# Recognizing a Strand-Rich Site on Single-Stranded DNA-Binding Protein

A surface built from β-strands poses a mixed chemical problem. Hydrophobic side chains lie beside charged ones and exposed backbone groups, so a partner must cover the first while compensating the others for any water it displaces. The target here was the single-stranded DNA-binding protein of Enterobacteriaceae, and the binder was a 78-residue miniprotein. All structures and binding effects were calculated, and none has been confirmed by experiment.

Target sequence: MAKGINRVTLVGYLGQEPKIFREAEIAVAKLSLATSEEWTDKLTGEEKKQTEWHHVTLFGKLADVAEKFLHTGSLIFVEGQLQTHRWKDQSDIERYTTEIVVKHGGTMQMLGQATGTQSELLASSPIDFDEDA

Starting binder: DYPDFDFNDPEDLALVEARMAEEYGPEAAERFRRFLERFRRRNPGLDAYHIAQAYFDHYLGEDLDDLFRAIARFRRSQ

Predicted structure:
């Protein structure tokens, strides 16, 4: 059977503070990353926007970096792979969670920093995260 | 969709622990069980999949997916 490729690259903004989980020497960071697409409706002239939210999981040293340096509004580059697993929540409801996990062979990089209040930017327009270049 | 294990499901967790005891000995399985119980007390209702994944990578040097494939083979051979 031929091997497939499972690789995702994203550039986007964090929509909330990273959630950090630690136990002993183990660290995991979970991020909510927004990517947006903008266009103008040809018939009405209205500006249109579509935002996708991605769950990103970082391990080890990258989790430490996220805890120390990433905040709501941080712009990052991510290269990882898709991972889906099934679980039941506290209400015994079956859930399927798809995440982008950054393991060996992947990376996360901070891309520049805004000079203003990042929280204010996200609170006013989370859909506008596609303004970076 | 691979593997089909839920770390919040006691039956799935028991299978993981049994395989760990067979592969790494009962002491290693006990350490993992206590680690996971501590995580769950501090983070009730949270999906434990990735903290377990990090544990295996850090302490055992093993990909969690390889363990799940082995357990899935056991299930099919019953």
């Amino acid at each position: 059977m031929a091997k497939g490729i499972n690789r995702v690259t994203l550039v986007g903004y964090l929509g909330q503070e990273p959630k950090i989980f630690r136990e002993a020497e183990i660290a995991v960071a979970k991020l909510s990353l927004a990517t947006s697409e903008e266009w103008t409706d040809k018939l009405t002239g209205e500006e249109k926007k579509q935002t996708e939210w991605h769950h990103v999981t970082l391990f080890g040293k990258l989790a430490d970096v996220a805890e120390k340096f990433l905040h709501t509004g941080s712009l990052i580059f991510v290269e990882g792979q898709l991972q889906t697993h099934r679980w039941k929540d506290q209400s015994d409801i079956e859930r399927y969670t798809t995440e982008i996990v950054v393991k060996h062979g992947g990376t996360m990089q901070m891309l520049g920093q805004a000079t203003g209040t990042q929280s204010e930017l996200l609170a006013s327009s989370p859909i506008d995260f596609d303004e970076d270049a | 969709d691979y593997p089909d294990f839920d770390f919040n499901d006691p039956e799935d967790l028991a299978l993981v622990e049994a395989r760990m005891a067979e592969e790494y000995g009962p002491e290693a399985a006990e350490r993992f069980r206590r680690f996971l119980e501590r995580f769950r007390r501090r983070n009730p209702g949270l999906d434990a999949y990735h903290i377990a994944q990090a544990y295996f990578d850090h302490y055992l040097g093993e990909d969690l997916d390889d363990l799940f494939r082995a357990i899935a083979r056991f299930r099919r051979s019953q």

The starting binder, which could not be placed reliably on the target, served as the first running best. Each trial edited the running best and was compared with it.

## 1. Gly45Ser

Gly45Ser made no appreciable predicted difference and was set aside. The new loop serine only grazed target Phe21, and a small hydroxyl group has little to offer an aromatic ring.

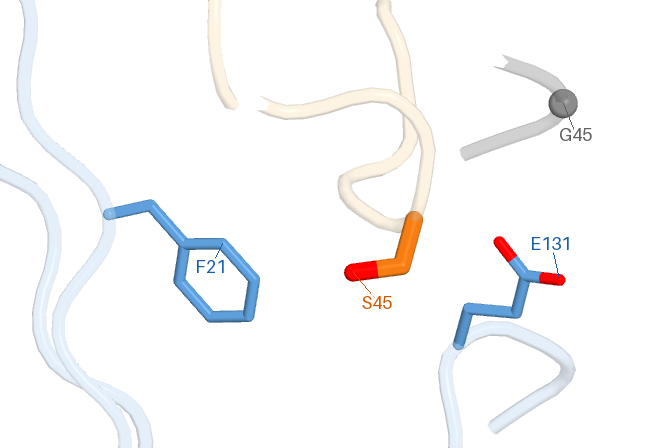
Gly45Ser near target Phe21 and Glu131, with the old binder laid onto the new pose, the old side chain gray, the new orange and target residues blue. In every panel, a dashed line is a polar contact in that particular model; only those that persist from model to model count as bonds in the text.

## 2. Arg42Lys and Asp47Ala

The calculation was indifferent to Arg42Lys with Asp47Ala, and neither was kept. Lys42, in the binder's second helix, formed a salt bridge with target Glu23, while loop residue Ala47 brushed target Ala133. Arginine carries the same charge, so lysine probably added little.

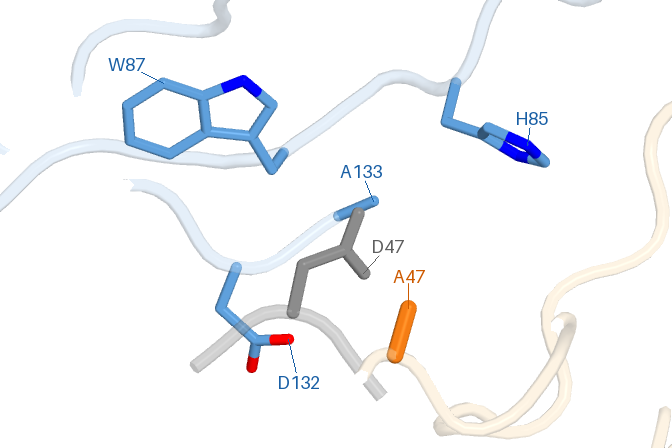
Asp47Ala with target His85, Trp87, Asp132 and Ala133.

## 3. Asp6Tyr

Asp6Tyr left the prediction essentially unchanged and was dropped. Even with an aromatic ring in its N-terminal loop, the binder found no dependable position on the target.

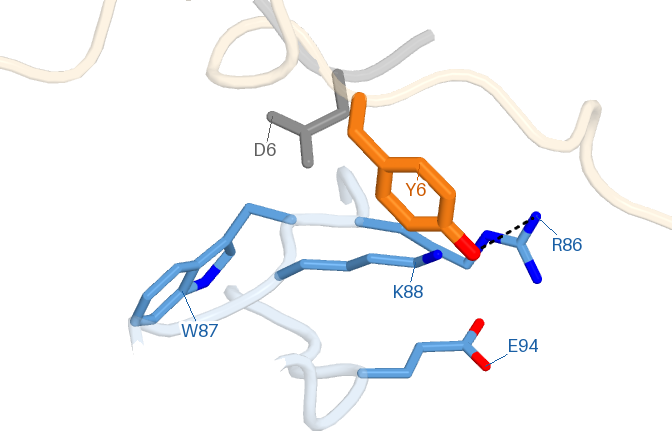
Asp6Tyr with target Arg86, Trp87, Lys88 and Glu94.

## 4. Phe7Leu and Asp65Gln

Phe7Leu and Asp65Gln together gave a predicted gain and entered the running best. The binder now had a credible pose, although loop residue Leu7 made no persistent contact and Gln65, in the fourth helix, only skimmed target Gln83. These contacts did not explain the gain or single out either edit.

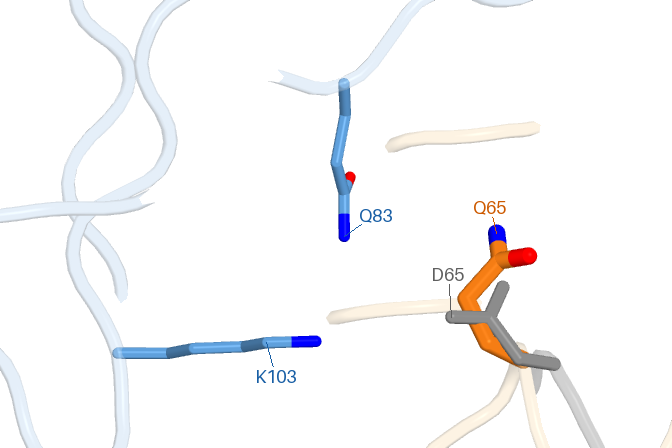
Asp65Gln with target Gln83 and Lys103.

## 5. Asp4Glu and Gly45Phe

Asp4Glu with Gly45Phe was neutral in the calculation and went no further. In the N-terminal loop, Glu4 retained the aspartate's salt bridge and packing with target Arg86, but not its hydrogen bonds. Phe45 found no lasting partner, so its ring apparently went unused.

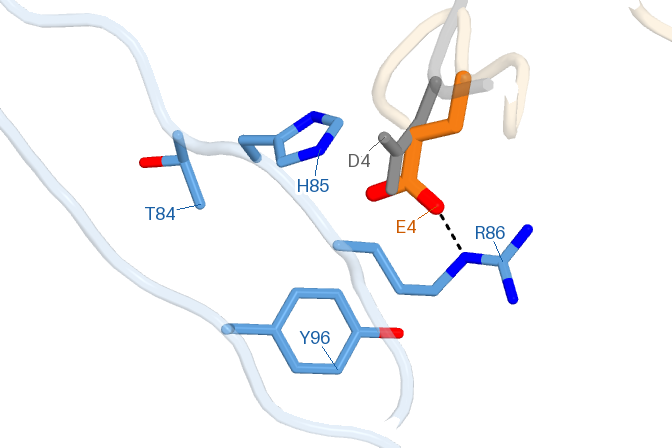
Asp4Glu with target Thr84, His85, Arg86 and Tyr96.

## 6. Asp6Pro and Leu46Val

No clear predicted change followed Asp6Pro and Leu46Val, which were discarded. Pro6 still lay against target Arg86 and Trp87 but lost the hydrogen bond to the target's Lys88 backbone. The shorter loop residue Val46 reached target Phe21 but no longer Val28. New polar contacts elsewhere, including a salt bridge from binder Asp9 to target Lys88, may have compensated.

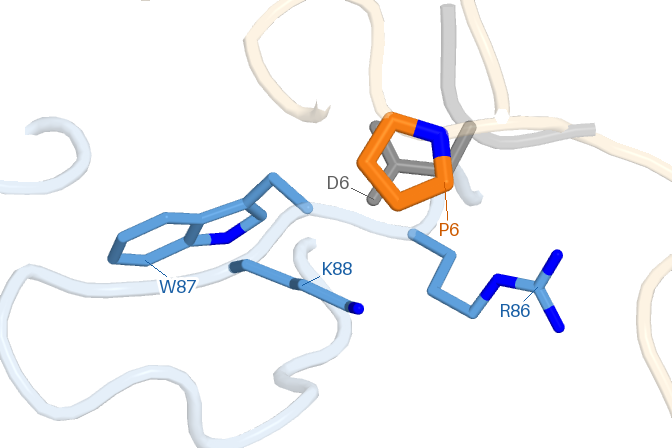
Asp6Pro with target Arg86, Trp87 and Lys88.

## 7. Asp4Phe and Leu46Ala

Asp4Phe with Leu46Ala was strongly disfavored by the calculation and rejected. The binder ceased to have a reliable pose. Phenylalanine could not reproduce the aspartate's polar side-chain interactions with target Arg86, and alanine offered far less surface than leucine to target Phe21 and Val28. Either edit, or both, could have been responsible.

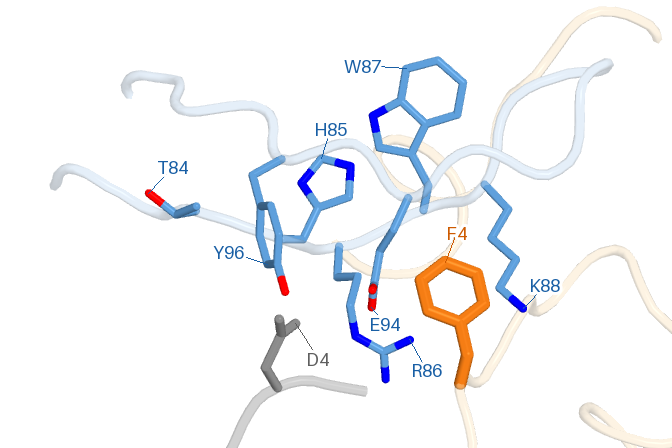
Asp4Phe near target Arg86, Trp87 and Tyr96, with the variant laid onto the earlier design's pose.

## 8. Gly61Asp

Gly61Asp produced neither a predicted gain nor a loss, and glycine stayed. This loop position had made no consistent contact, and aspartate reached only the fringe of target His104, probably remaining largely in water.

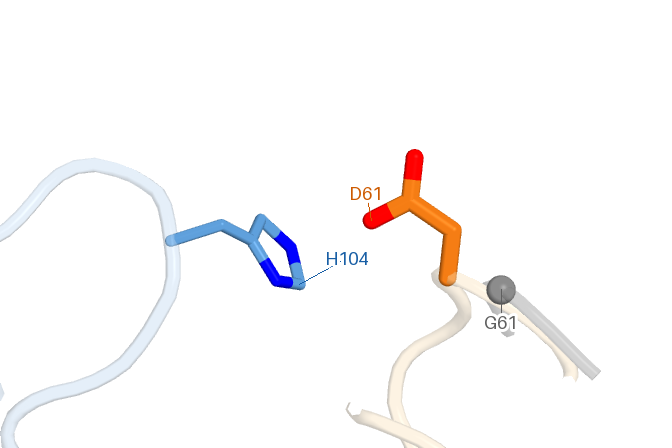
Gly61Asp with target His104.

## 9. Asp57Leu

Asp57Leu brought a large predicted gain and was carried forward. In the binder's third helix, aspartate had scarcely met target His104, whereas leucine rested against target Phe59 and Lys103. An aromatic ring and the methylene chain of a lysine both suit a hydrocarbon neighbor, which also avoids the cost of desolvating a carboxylate. The binder gained contacts elsewhere too, with hydrogen bonds from Asp63 to target Gln83 and from Asp4 to target Tyr96.

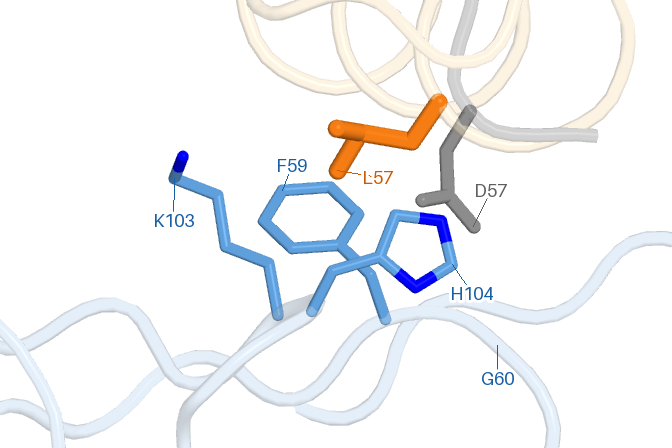
Asp57Leu with target Phe59, Gly60, Lys103 and His104.

## 10. His50Leu and Gln65Asn

The calculation disfavored His50Leu with Gln65Asn, so both were abandoned. On the third helix, Leu50 traded the histidine's hydrogen bond to target Glu99 for packing against target Lys30 and Thr57. The shorter Asn65 lost the bond that glutamine had by then formed to the target's Thr84 backbone. The new packing apparently did not repay these polar losses.

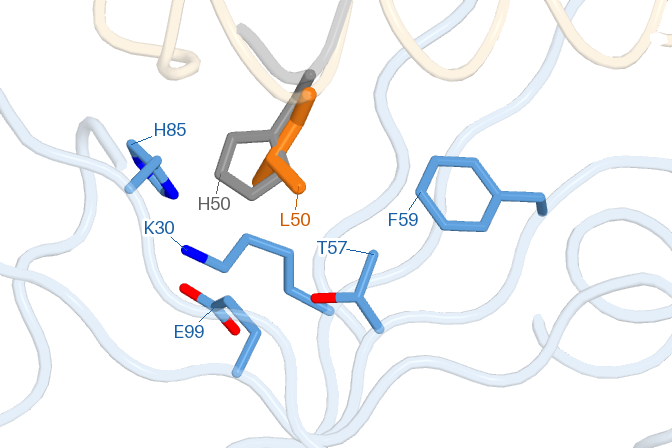
His50Leu with target Lys30, Thr57 and Glu99.

## 11. Asn43Thr and Asp63Asn

A large predicted loss ruled out Asn43Thr with Asp63Asn. Loop residue Thr43 preserved the asparagine's contacts with target Phe21 and the Arg22 backbone. Asn63, in the loop before the fourth helix, lost both the salt bridge to target Lys103 and the hydrogen bond to target Gln83. Removal of the charge was the likelier cause, though the pair could not prove it.

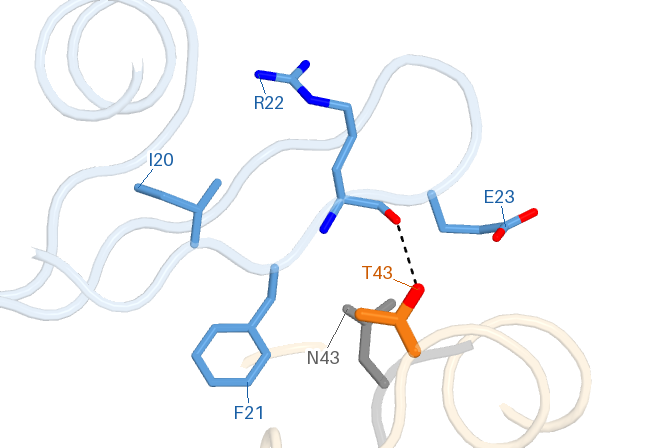
Asn43Thr with target Ile20, Phe21, Arg22 and Glu23.

## 12. Asp63Ala

Asp63Ala alone was heavily disfavored by the calculation, and aspartate was retained. A methyl group could neither pair with target Lys103 nor hydrogen-bond to target Gln83. Binder Gln65 and Asp4 also lost their bonds to target Thr84 and Tyr96, respectively, suggesting that the carboxylate helped position a wider part of the interface.

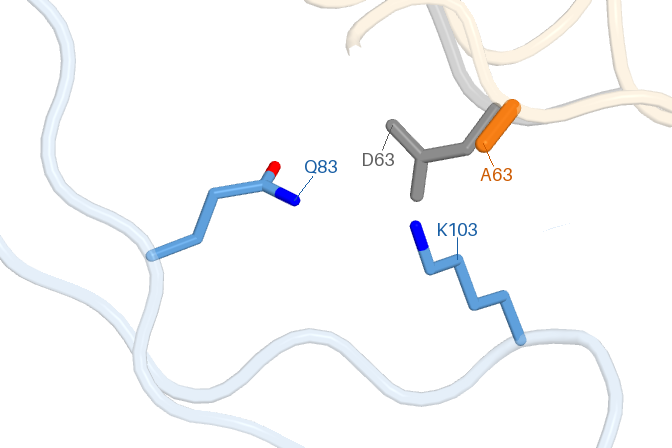
Asp63Ala with target Gln83 and Lys103.

## 13. Gly45Glu and Asp47Ser

Gly45Glu with Asp47Ser was favored by the calculation, and both joined the running best. Glu45 remained at the margin of target Phe21, while Ser47 gave up the aspartate's glancing contacts with target His85 and Trp87. The contacts left this gain unexplained.

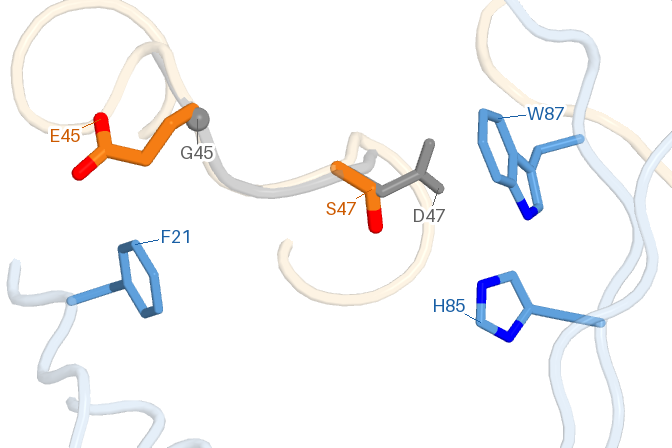
Asp47Ser and Gly45Glu with target Phe21, His85 and Trp87.

## 14. Phe5Trp

Phe5Trp registered a predicted loss and was not adopted. Both rings made only marginal contact with target Arg86, but with tryptophan present, binder Asp4 no longer lay against that arginine. The larger ring may have disturbed the N-terminal loop.

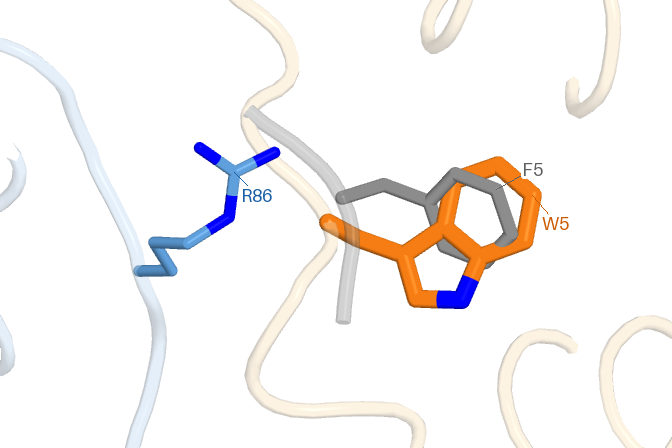
Phe5Trp with target Arg86.

## 15. Tyr2His

With Tyr2His the prediction held level, and tyrosine remained. Either ring, near the binder's N-terminus, only brushed target Thr84, so little seemed to be at stake in the exchange.

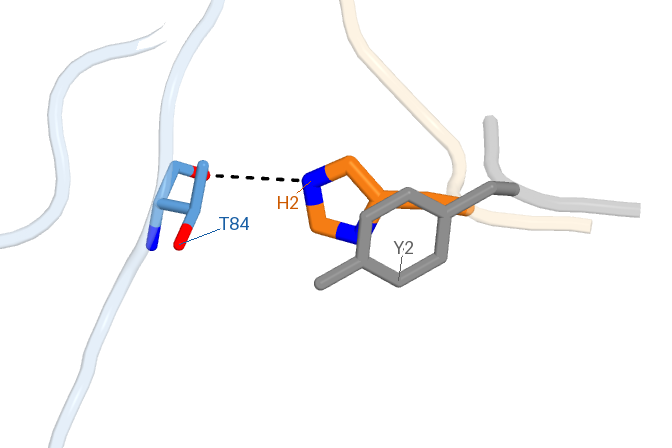
Tyr2His with target Thr84.

## 16. Arg42His and Gln65Met

Arg42His and Gln65Met amounted to a predicted loss and were left behind. His42 offered target Glu23 a hydrogen bond in place of a salt bridge. Met65, lacking an amide, lost the bond to the target's Thr84 backbone, and binder Asp63 lost its bond to target Gln83. Both edits weakened polar pairing, and their effects could not be separated.

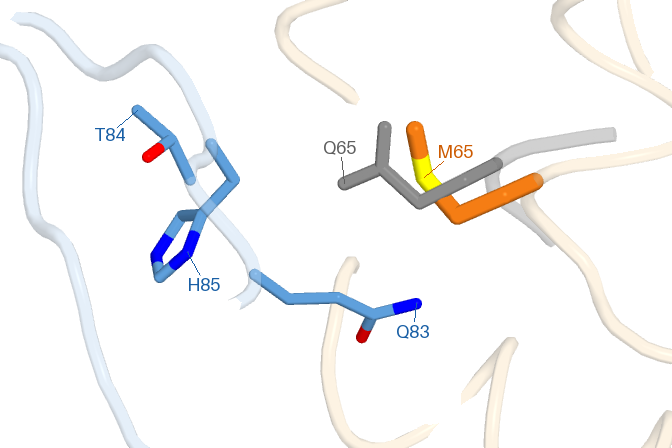
Gln65Met with target Gln83, Thr84 and His85.

## 17. Asp12Gln and Tyr49His

The calculation weighed heavily against Asp12Gln with Tyr49His, and the running best stood. Neutral Gln12, in the first helix, forfeited the salt bridge to target Arg86. In the third helix, His49 kept contact with target His85 but lost the tyrosine's hydrogen bond to target Gln83. Binder Asp4 and Asp63 also lost contacts with target Arg86 and Gln83, respectively, so the damage may have spread at both sites.

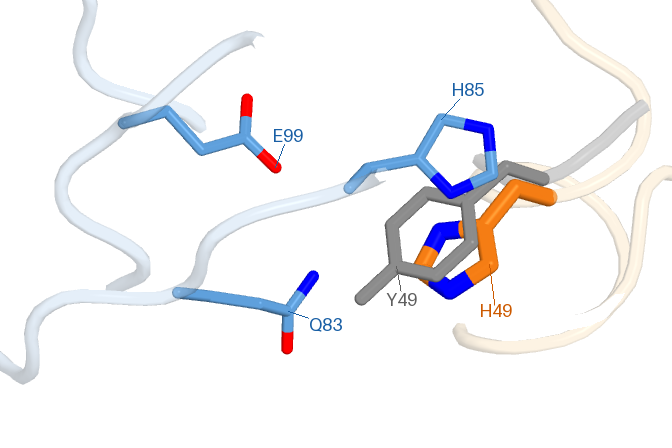
Tyr49His with target Gln83, His85 and Glu99.

## 18. Tyr2Leu and Asp63Tyr

Tyr2Leu with Asp63Tyr caused a steep predicted loss and was not retained. Leu2 settled against target Thr84 and Tyr63 against target Lys103, but the salt bridge to that lysine and the hydrogen bond to target Gln83 vanished. In line with Asp63Ala, this suggested that added packing could not replace the carboxylate.

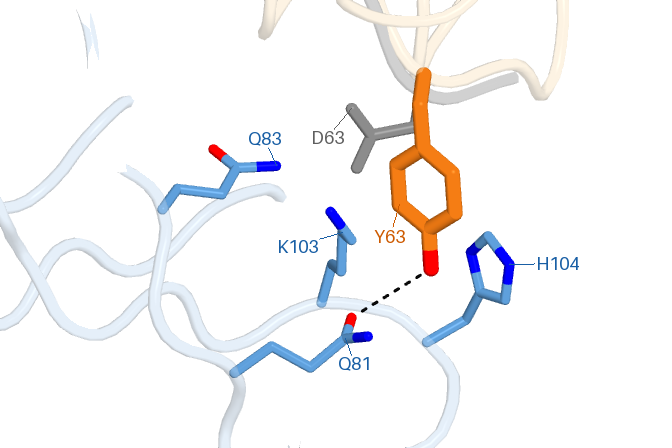
Asp63Tyr with target Gln81, Gln83, Lys103 and His104.

## 19. Asp4Ser and Asp12Glu

Asp4Ser with Asp12Glu yielded a predicted gain, and both were kept. By this stage binder Asp4 no longer formed a salt bridge with target Arg86. Ser4 preserved the remaining contacts and added a hydrogen bond to that arginine's backbone, while Glu12 maintained its own salt bridge. Binder Tyr2 also gained a bond to the target's Thr84 backbone. A small polar residue and a longer acid may have shared the site more effectively, though neither was tested alone.

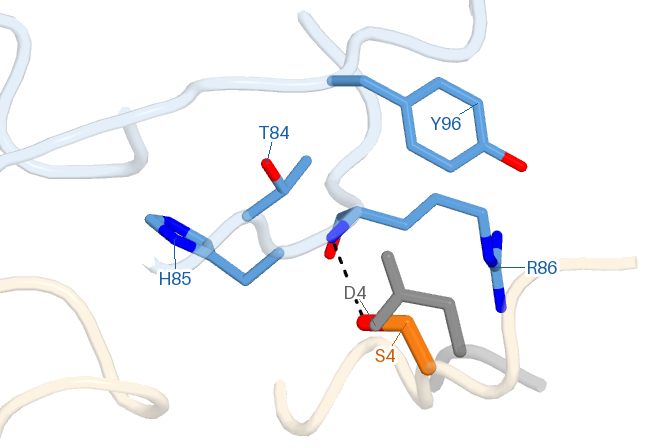
Asp4Ser with target Thr84, His85, Arg86 and Tyr96.

## What the predictions favored

The design from trial 19 was the best overall, with a confidently modelled interface and a large predicted gain over the start. It carried Asp4Ser, Phe7Leu, Asp12Glu, Gly45Glu, Asp47Ser, Asp57Leu and Asp65Gln.

Final binder: DYPSFDLNDPEELALVEARMAEEYGPEAAERFRRFLERFRRRNPELSAYHIAQAYFLHYLGEDLQDLFRAIARFRRSQ

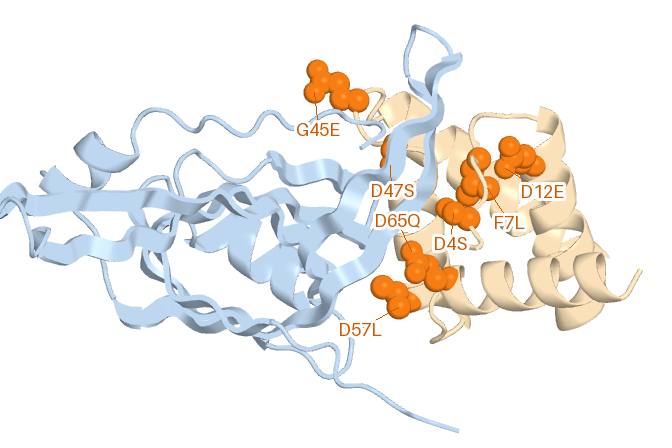
The final complex, with the target pale blue, the binder pale orange and side chains that differ from the start as orange spheres.

The clearest preferences, each isolated by a single edit, lay around target Lys103. The predictions favored a hydrophobic side chain at binder position 57, against that lysine and target Phe59, and a carboxylate at position 63, pairing with the lysine and with target Gln83.

Paired edits gave less certain support to a small polar residue at binder position 4 and an acid at 12, both facing target Arg86. They also pointed to retaining binder His50 for target Glu99, Gln65 for the target's Thr84 backbone, Arg42 near target Glu23, and Tyr49 beside target His85. In the final model, binder Phe39 and Leu46 covered the hydrophobic patch of target Phe21, Ile26 and Val28, while binder Glu45 and Ser47 met the target's tail at Glu131 and Asp132.

The predictions argued against removing the charge at binder position 63 or enlarging Phe5 to tryptophan and, more tentatively, against a bulky ring at 4 or alanine at 46. They favored hydrocarbon where it met a nonpolar surface, provided that it displaced no established salt bridge or hydrogen bond.